Nanobody binding to the C-terminal domain of a gp53-like tail fiber protein

An arginine on one of the target's strands marked this site, with a second arginine next to it and an aspartate on a nearby loop. The target was the C-terminal domain-containing, gp53-like putative tail fiber protein from Enterobacteriaceae, and the binder was a 120-residue nanobody (VHH). All structures here were modeled, so every effect on binding is a prediction and not a measurement.

Target sequence: MSFFELSGIGTDNLIAKFPNGLIIQVFRRSFVNSATVAVPVITPTTYPTPFPSGLWGVFATKSTYAQVSMSCESATSTGFNIVTVLNTGAGGAATASSAYFIALGY

Starting nanobody: DVQLVESGGGLVQAGGSLGLSCAASGTTISGNLVGWYRQAPGKQREMVATSLSNGNLVYADSAKGRFTISRDNAKNTVYLQMNSLKPEDTAVYYCNYWRDSYGVPEPDYWGQGTQVTVSS

Residues were numbered sequentially along each chain, without an antibody numbering scheme. In the starting model, CDR2 lay against target Ser30, Val32 and Thr43. CDR3 reached from target Asp12 and Arg28 to the stretch from Ala94 to Ser97, and framework Tyr37 and Trp110 flanked target Thr95. Each round changed the parent, meaning the best design up to that point.

Round 1 made p.Leu52Val + p.Ser53Asp in CDR2, and predicted affinity increased. Valine, like the leucine before it, only grazed target Ser30, Val32 and Thr43, while Asp53 gave up the serine's hydrogen bond to target Ser30. The new contacts lay elsewhere: binder Asn56 bonded to the backbone of target Pro44, binder Asp100 bonded to target Ser98, and binder Asn96 settled against target Thr95. The gain may therefore have come from a small shift in seating. This design became the parent.

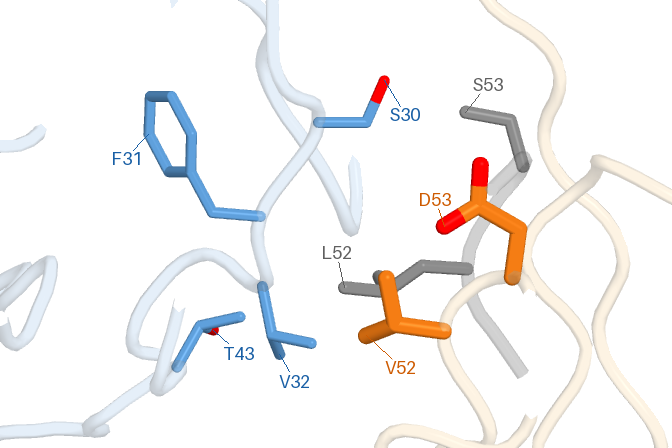
The changes p.Leu52Val + p.Ser53Asp near target Ser30, Phe31, Val32 and Thr43, with old side chains in gray, new ones in orange and target residues in blue. Each close-up shows one of several predicted models, with close polar atoms joined by dashes; some don't hold up in repeat predictions, and the text doesn't count them.

In round 2, p.Tyr102Leu + p.Asp108Gln in CDR3 decreased predicted affinity. Binder Tyr102 had lain against target Asp12 and Arg28 and hydrogen-bonded to Asp12. Leucine, with no polar group, kept only the Arg28 contact. Gln108 preserved the aspartate's hydrogen bonds to target Thr95 but not its close fit against Ala94 and Thr95. Either loss could have mattered, and the parent was kept.

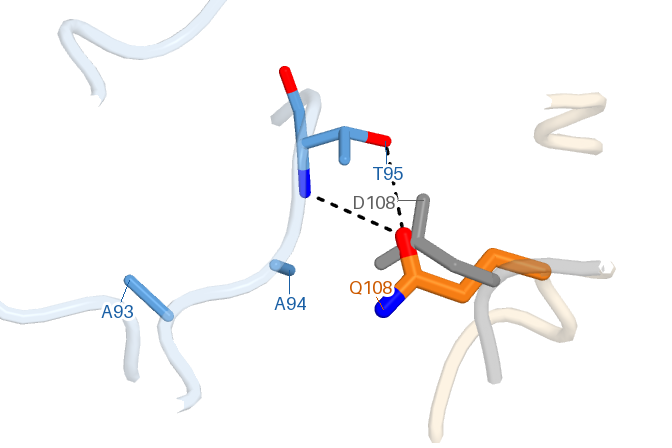
The change p.Asp108Gln beside target Ala93, Ala94 and Thr95.

Round 3, p.Asn56Ser + p.Gly103Asp, left predicted affinity essentially unchanged. In CDR2, serine took over the asparagine's hydrogen bond to the backbone of target Pro44 and also leaned on that proline. In CDR3, Gly103 had only brushed target Arg28 and Ser63, and the aspartate found no lasting partner despite the nearby positive charge. The pair was not carried forward.

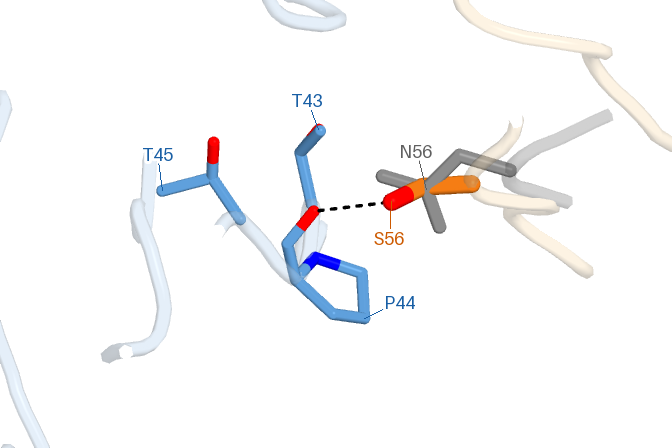
The change p.Asn56Ser beside target Thr43, Pro44 and Thr45.

With p.Asp100Asn + p.Gly103Ser in round 4, predicted affinity decreased. Binder Asp100 had formed a salt bridge with target Arg28 and a hydrogen bond with target Ser98. Asparagine, similar in shape but neutral, hydrogen-bonded to target Arg28 and Ser30 instead, and the backbone of binder Ser101 also bonded to Arg28. Since Ser103 stayed clear of the target, the lost charge pair was the likelier cause. The parent stood.

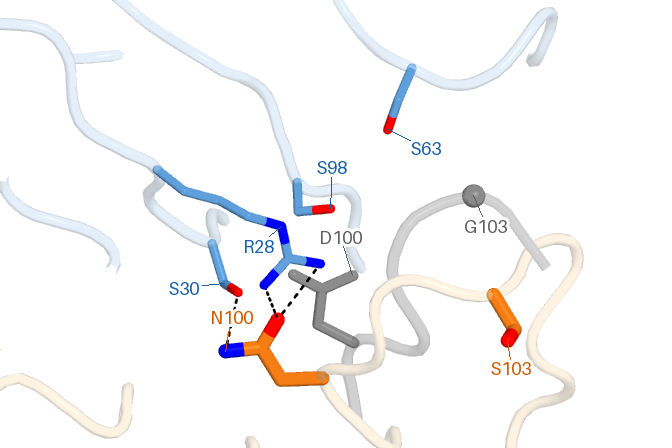
The changes p.Asp100Asn + p.Gly103Ser with target Arg28, Ser30, Ser63 and Ser98.

Round 5 combined p.Val52Pro + p.Asp100Thr + p.Tyr102Val, and predicted affinity decreased sharply. The variant could not be placed reliably on the target, so its contacts were unknown. It lacked the carboxylate that had paired with target Arg28 and the hydroxyl that had reached target Asp12, and proline may also have distorted CDR2. It was discarded.

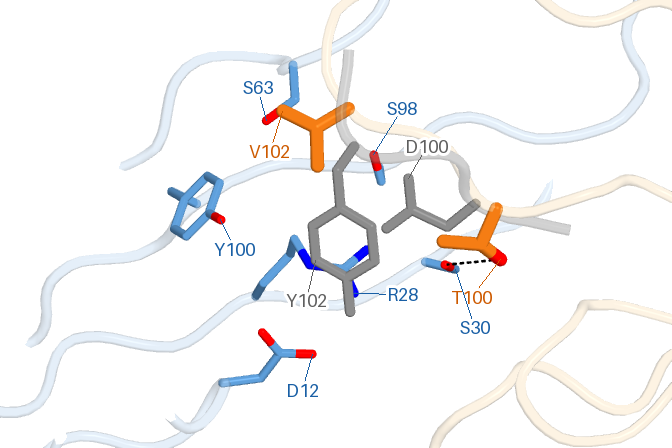
The changes p.Tyr102Val + p.Asp100Thr with target Asp12, Arg28, Ser30, Ser63, Ser98 and Tyr100.

For round 6 the changes were p.Leu33Thr + p.Asn54Tyr + p.Tyr102Arg, and predicted affinity increased. In CDR1, Thr33 rested on target Ala96, which leucine had only skimmed. In CDR2, Asn54 had made no lasting contact, whereas the longer tyrosine lay across target Asn13 and Arg29 and hydrogen-bonded to Asn13. Binder Arg102 replaced a hydrogen bond to target Asp12 with a salt bridge and also bonded to target Tyr100. It stayed against target Arg28 despite their like charges. Binder Val52 and Asp53 also drew closer to the target strand running from Arg29 to Phe31. The credit could not be divided among the changes, and all entered the new parent.

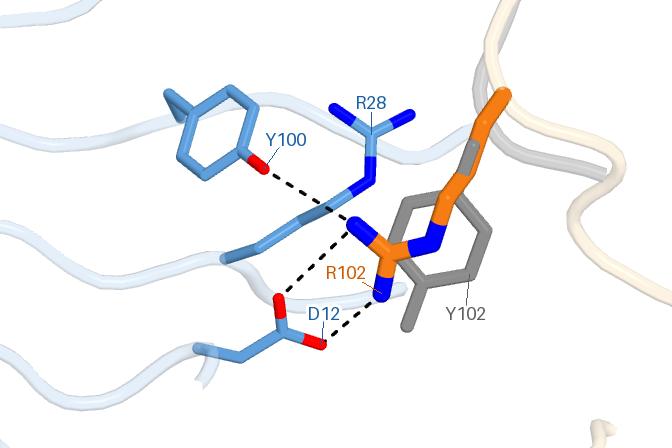
The change p.Tyr102Arg with target Asp12, Arg28 and Tyr100.

Round 7 brought p.Val52Pro + p.Tyr54Phe + p.Trp98Ser and a large decrease in predicted affinity. No trustworthy binding arrangement emerged. In the parent, Val52 had covered target Ser30 and Phe31, Tyr54 had bonded to target Asn13, and the broad ring of CDR3 Trp98 had covered target Ala96 and Ser97. Losing that ring and the tyrosine hydroxyl while constraining the CDR2 backbone plausibly removed too much support. The parent was retained.

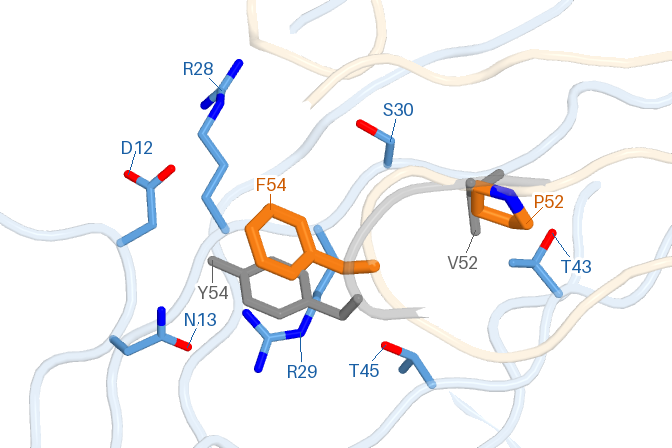
The changes p.Tyr54Phe + p.Val52Pro laid onto the parent's pose, with target Asp12, Asn13, Arg28, Arg29, Ser30, Thr43 and Thr45.

After p.Val52Gly + p.Asp108Ser in round 8, predicted affinity decreased. Glycine had no side chain to fill the valine's place against target Ser30 and Phe31, and nearby binder Asn56 lost contacts with target Pro44 and Thr45. Ser108 kept the hydrogen bonds to target Thr95 and exchanged contact with Ala94 for a backbone bond to Ala93. A loosened CDR2 seemed the more likely explanation, and neither change was kept.

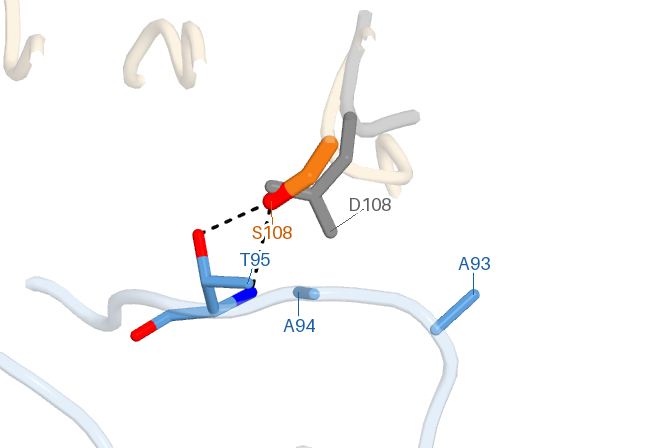
The change p.Asp108Ser beside target Ala93, Ala94 and Thr95.

Round 9 tested p.Thr33Val + p.Tyr54Arg + p.Arg102Phe, which decreased predicted affinity. Val33 touched target Ala96 much as threonine had. Arg54 lost the bond to target Asn13 and put a positive charge beside target Arg29, and neighboring CDR2 contacts fell away. Phe102 still lay on target Arg28 but could not bond to target Asp12 or Tyr100. Both positions had apparently kept bulk while losing their polar match. The parent remained.

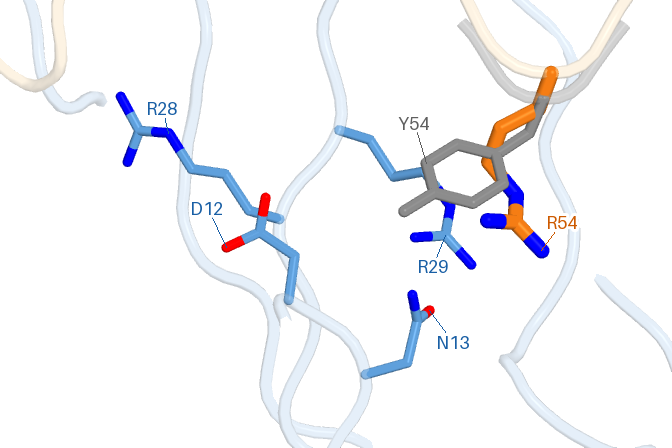
The change p.Tyr54Arg with target Asp12, Asn13, Arg28 and Arg29.

The round 10 pair, p.Trp98Leu + p.Asp100Leu, also decreased predicted affinity. Binder Leu98 reached target Ala96 but no longer Ser97. Binder Leu100 lay against both, at the cost of the salt bridge to target Arg28 and the hydrogen bond to target Ser98. Backbone bonds from binder residues 100 and 101 to Arg28 did not seem to make up for the missing charge and ring. The pair was dropped.

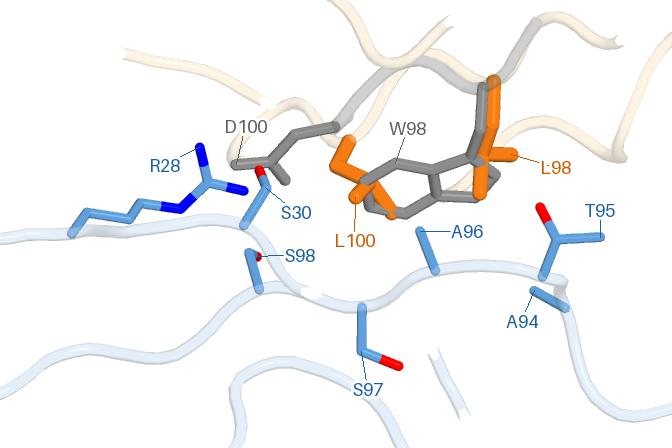
The changes p.Asp100Leu + p.Trp98Leu with target Arg28, Ser30 and the stretch from Ala94 to Ser98.

Round 11 introduced p.Asn56Gly + p.Pro107Ala, and predicted affinity increased. The changed residues' own contacts did not explain this: Gly56 gave up the asparagine's hold on target Pro44 and Thr45, and CDR3 position 107 had no lasting target contact before or after. Elsewhere, binder Tyr54 gained a hydrogen bond to target Asp12, and binder Trp98 bonded to the backbone of target Ala96. Some contacts lapsed, including binder Arg102 with target Tyr100. Adding a glycine and removing a proline may have let the loops settle differently. The variant took over as parent.

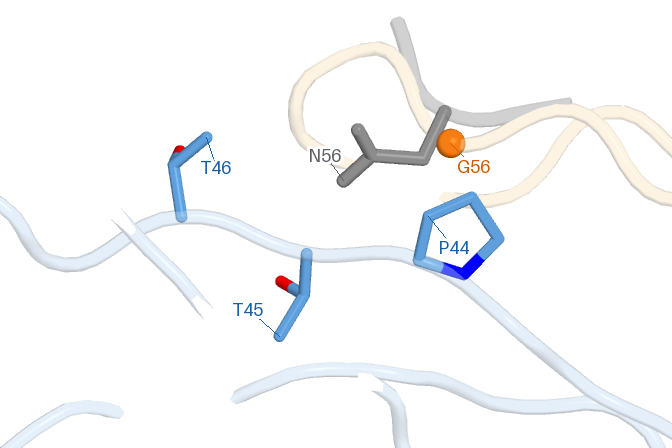
The change p.Asn56Gly beside target Pro44, Thr45 and Thr46.

In round 12, p.Ser101Asp + p.Arg102Glu led to a decrease in predicted affinity. Neither new CDR3 acid engaged target Arg28, which binder Asp100 already served. Reversing the charge at position 102 removed the salt bridge to target Asp12, and binder Glu106 lost its hydrogen bond to target Tyr65. This part of the loop appeared to need a partner for Asp12 more than extra negative charge. The parent was unchanged.

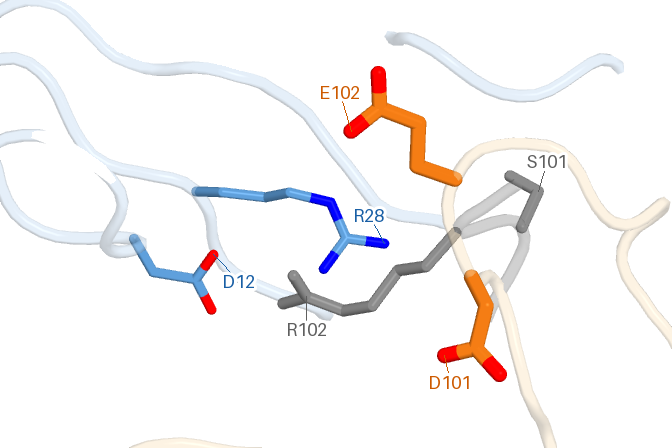
The changes p.Arg102Glu + p.Ser101Asp with target Asp12 and Arg28.

Round 13 paired p.Asn96Tyr + p.Asp100Leu, and predicted affinity decreased steeply. In CDR3, Tyr96 kept the asparagine's contacts with target Thr95 and bonded to the backbone of target Ala96, while binder Trp98 lost its bond to that backbone. Leu100 merely rested on target Arg28, with no salt bridge and no bond to target Ser98. Binder Glu106 also left target Tyr65. The missing charge probably contributed, and the larger ring may have disturbed the loop. The variant was set aside.

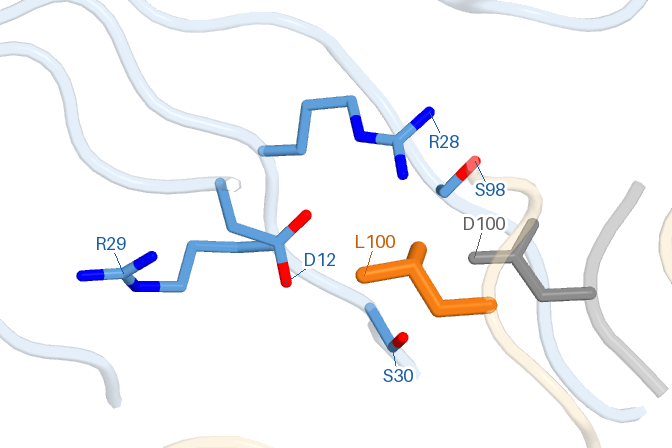
The change p.Asp100Leu with target Asp12, Arg28, Arg29, Ser30 and Ser98.

With p.Thr33Val + p.Tyr54Asp + p.Asp108Glu, round 14 saw a large decrease in predicted affinity. Val33 touched target Ala96, and Glu108 reproduced the aspartate's contacts with target Ala94 and Thr95. Asp54 formed a salt bridge with target Arg29 and bonded to Thr45, but abandoned Asp12 and Asn13. Binder Glu106 again parted from target Tyr65. The new charge pair was apparently a poor trade for the tyrosine's reach, and the parent was kept.

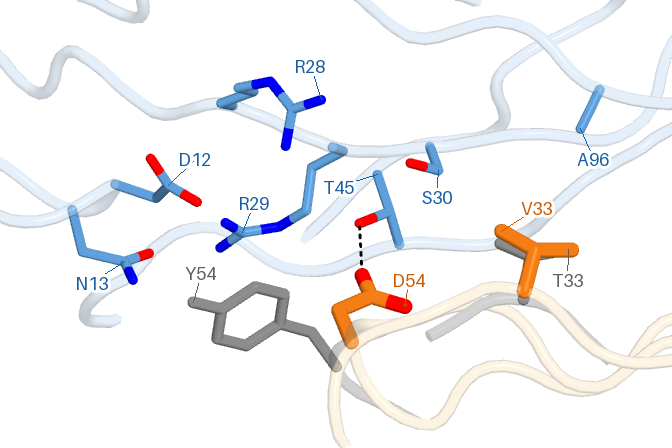
The changes p.Tyr54Asp + p.Thr33Val with target Asp12, Asn13, Arg28, Arg29, Ser30, Thr45 and Ala96.

Round 15 used p.Tyr54Asp + p.Asn96Leu + p.Asp100Glu, and predicted affinity decreased greatly. This time Asp54 held no target residue at all. Leu96 could not hydrogen-bond to target Thr95 and hardly reached it, and the contact of binder Glu106 with target Tyr65 was lost. Glu100 preserved both the salt bridge to target Arg28 and the bond to target Ser98, so the other changes were the stronger suspects. None was adopted.

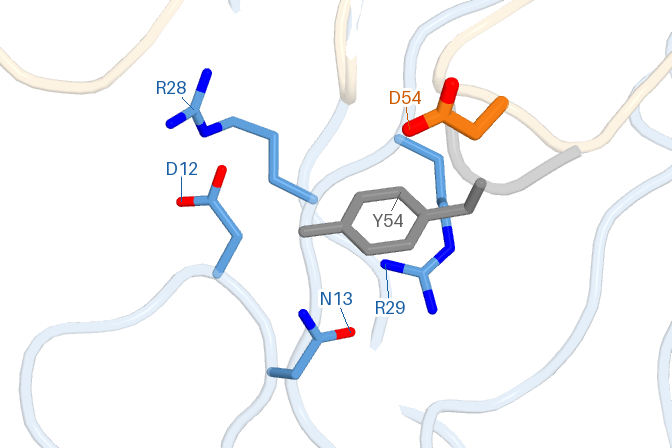
The change p.Tyr54Asp with target Asp12, Asn13, Arg28 and Arg29.

The round 16 changes, p.Tyr54Phe + p.Leu57Trp + p.Val58Ile, all in CDR2, produced a marked decrease in predicted affinity. Phe54 still lay over target Asn13 and Arg29, but without a hydroxyl it bonded to neither Asp12 nor Asn13. Trp57 lost the leucine's faint contact with target Pro44, and Ile58 kept target Val32 and Thr43 but lost Ile42. The result suggested that the hydroxyl mattered, although the bulkier neighbors may have shared the blame. The parent stayed.

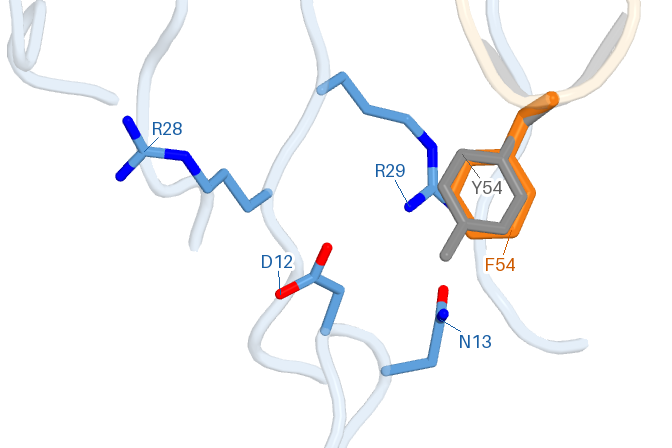
The change p.Tyr54Phe with target Asp12, Asn13, Arg28 and Arg29.

Round 17 made p.Tyr54Ile + p.Asn96Asp, and predicted affinity decreased. Of the tyrosine's partners, isoleucine reached only target Arg29, and binder Asp53 came away from target Arg29 and Ser30. Asp96 kept the asparagine's contacts with target Thr95, though binder Glu106 lost its bond to target Tyr65. The loss of the Asp12 and Asn13 contacts again offered a plausible reason, and the variant went no further.

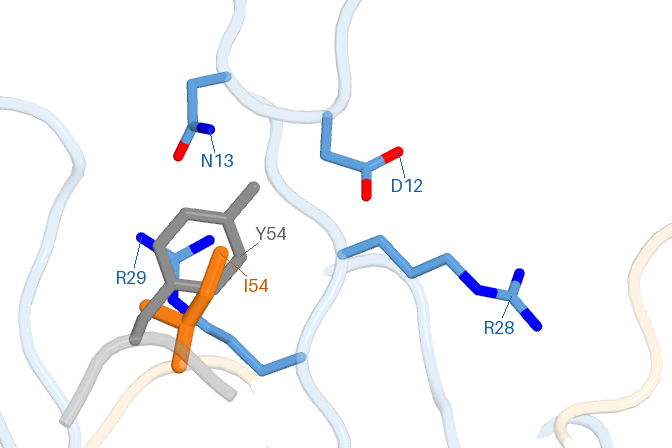
The change p.Tyr54Ile with target Asp12, Asn13, Arg28 and Arg29.

In round 18, p.Asn96Gly + p.Glu106Asn decreased predicted affinity by a wide margin. Gly96 let go of target Thr95, and Asn106, shorter than glutamate and neutral, no longer reached target Tyr65. Binder Trp110 also left target Thr95, binder Asp108 left target Ala94, and binder Tyr54 lost its bond to target Asp12. The spread of these losses suggested that the base of CDR3 had loosened. The parent was retained.

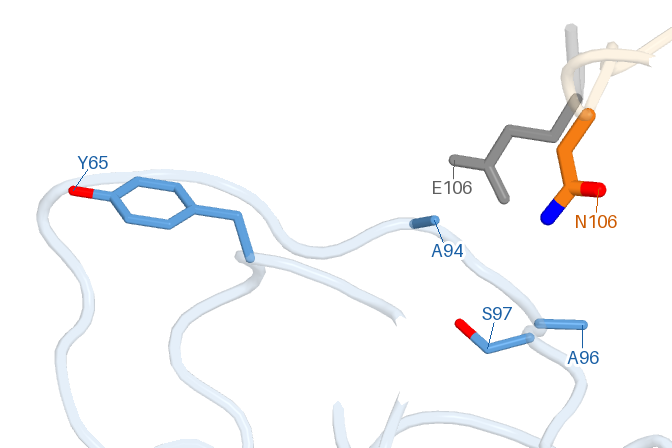
The change p.Glu106Asn with target Tyr65, Ala94, Ala96 and Ser97.

The best design overall was the one from round 11, with a confidently modeled interface and a large increase in predicted affinity over the start. It carried p.Leu33Thr + p.Leu52Val + p.Ser53Asp + p.Asn54Tyr + p.Asn56Gly + p.Tyr102Arg + p.Pro107Ala.

Final nanobody: DVQLVESGGGLVQAGGSLGLSCAASGTTISGNTVGWYRQAPGKQREMVATSVDYGGLVYADSAKGRFTISRDNAKNTVYLQMNSLKPEDTAVYYCNYWRDSRGVPEADYWGQGTQVTVSS

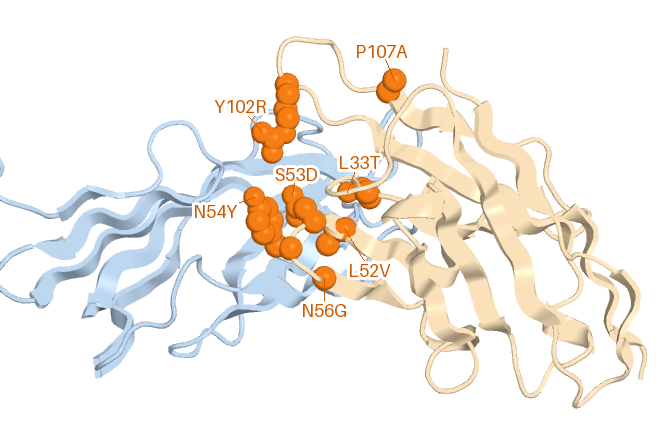
The whole final complex, with the target in pale blue, the binder in pale orange and the side chains that differ from the start as orange spheres.

Because changes always came in groups, the preferences at single positions were inferences. At the charged end of the site, the predictions favored an acid at binder position 100 for target Arg28 and an arginine at 102 for target Asp12. They also favored tyrosine at 54, with its ring over target Asn13 and Arg29 and its hydroxyl within reach of Asp12 and Asn13. Along the target strands, they favored compact hydrophobic residues at 52 and 58, with Asp53 bonding to target Ser30 and glycine at 56. Around target Ala94 to Ser98, they favored keeping binder Asn96, Trp98 and Asp108, supported by framework Tyr37 and Trp110, with Glu106 reaching target Tyr65.

The changes to avoid, going by the predictions, were neutralizing position 100, putting an acid or a purely hydrophobic residue at 102, replacing Tyr54, shrinking Trp98, and placing proline or glycine at 52. Overall, the models favored side chains that both lay against this target and met its polar groups with a matching charge or hydrogen bond.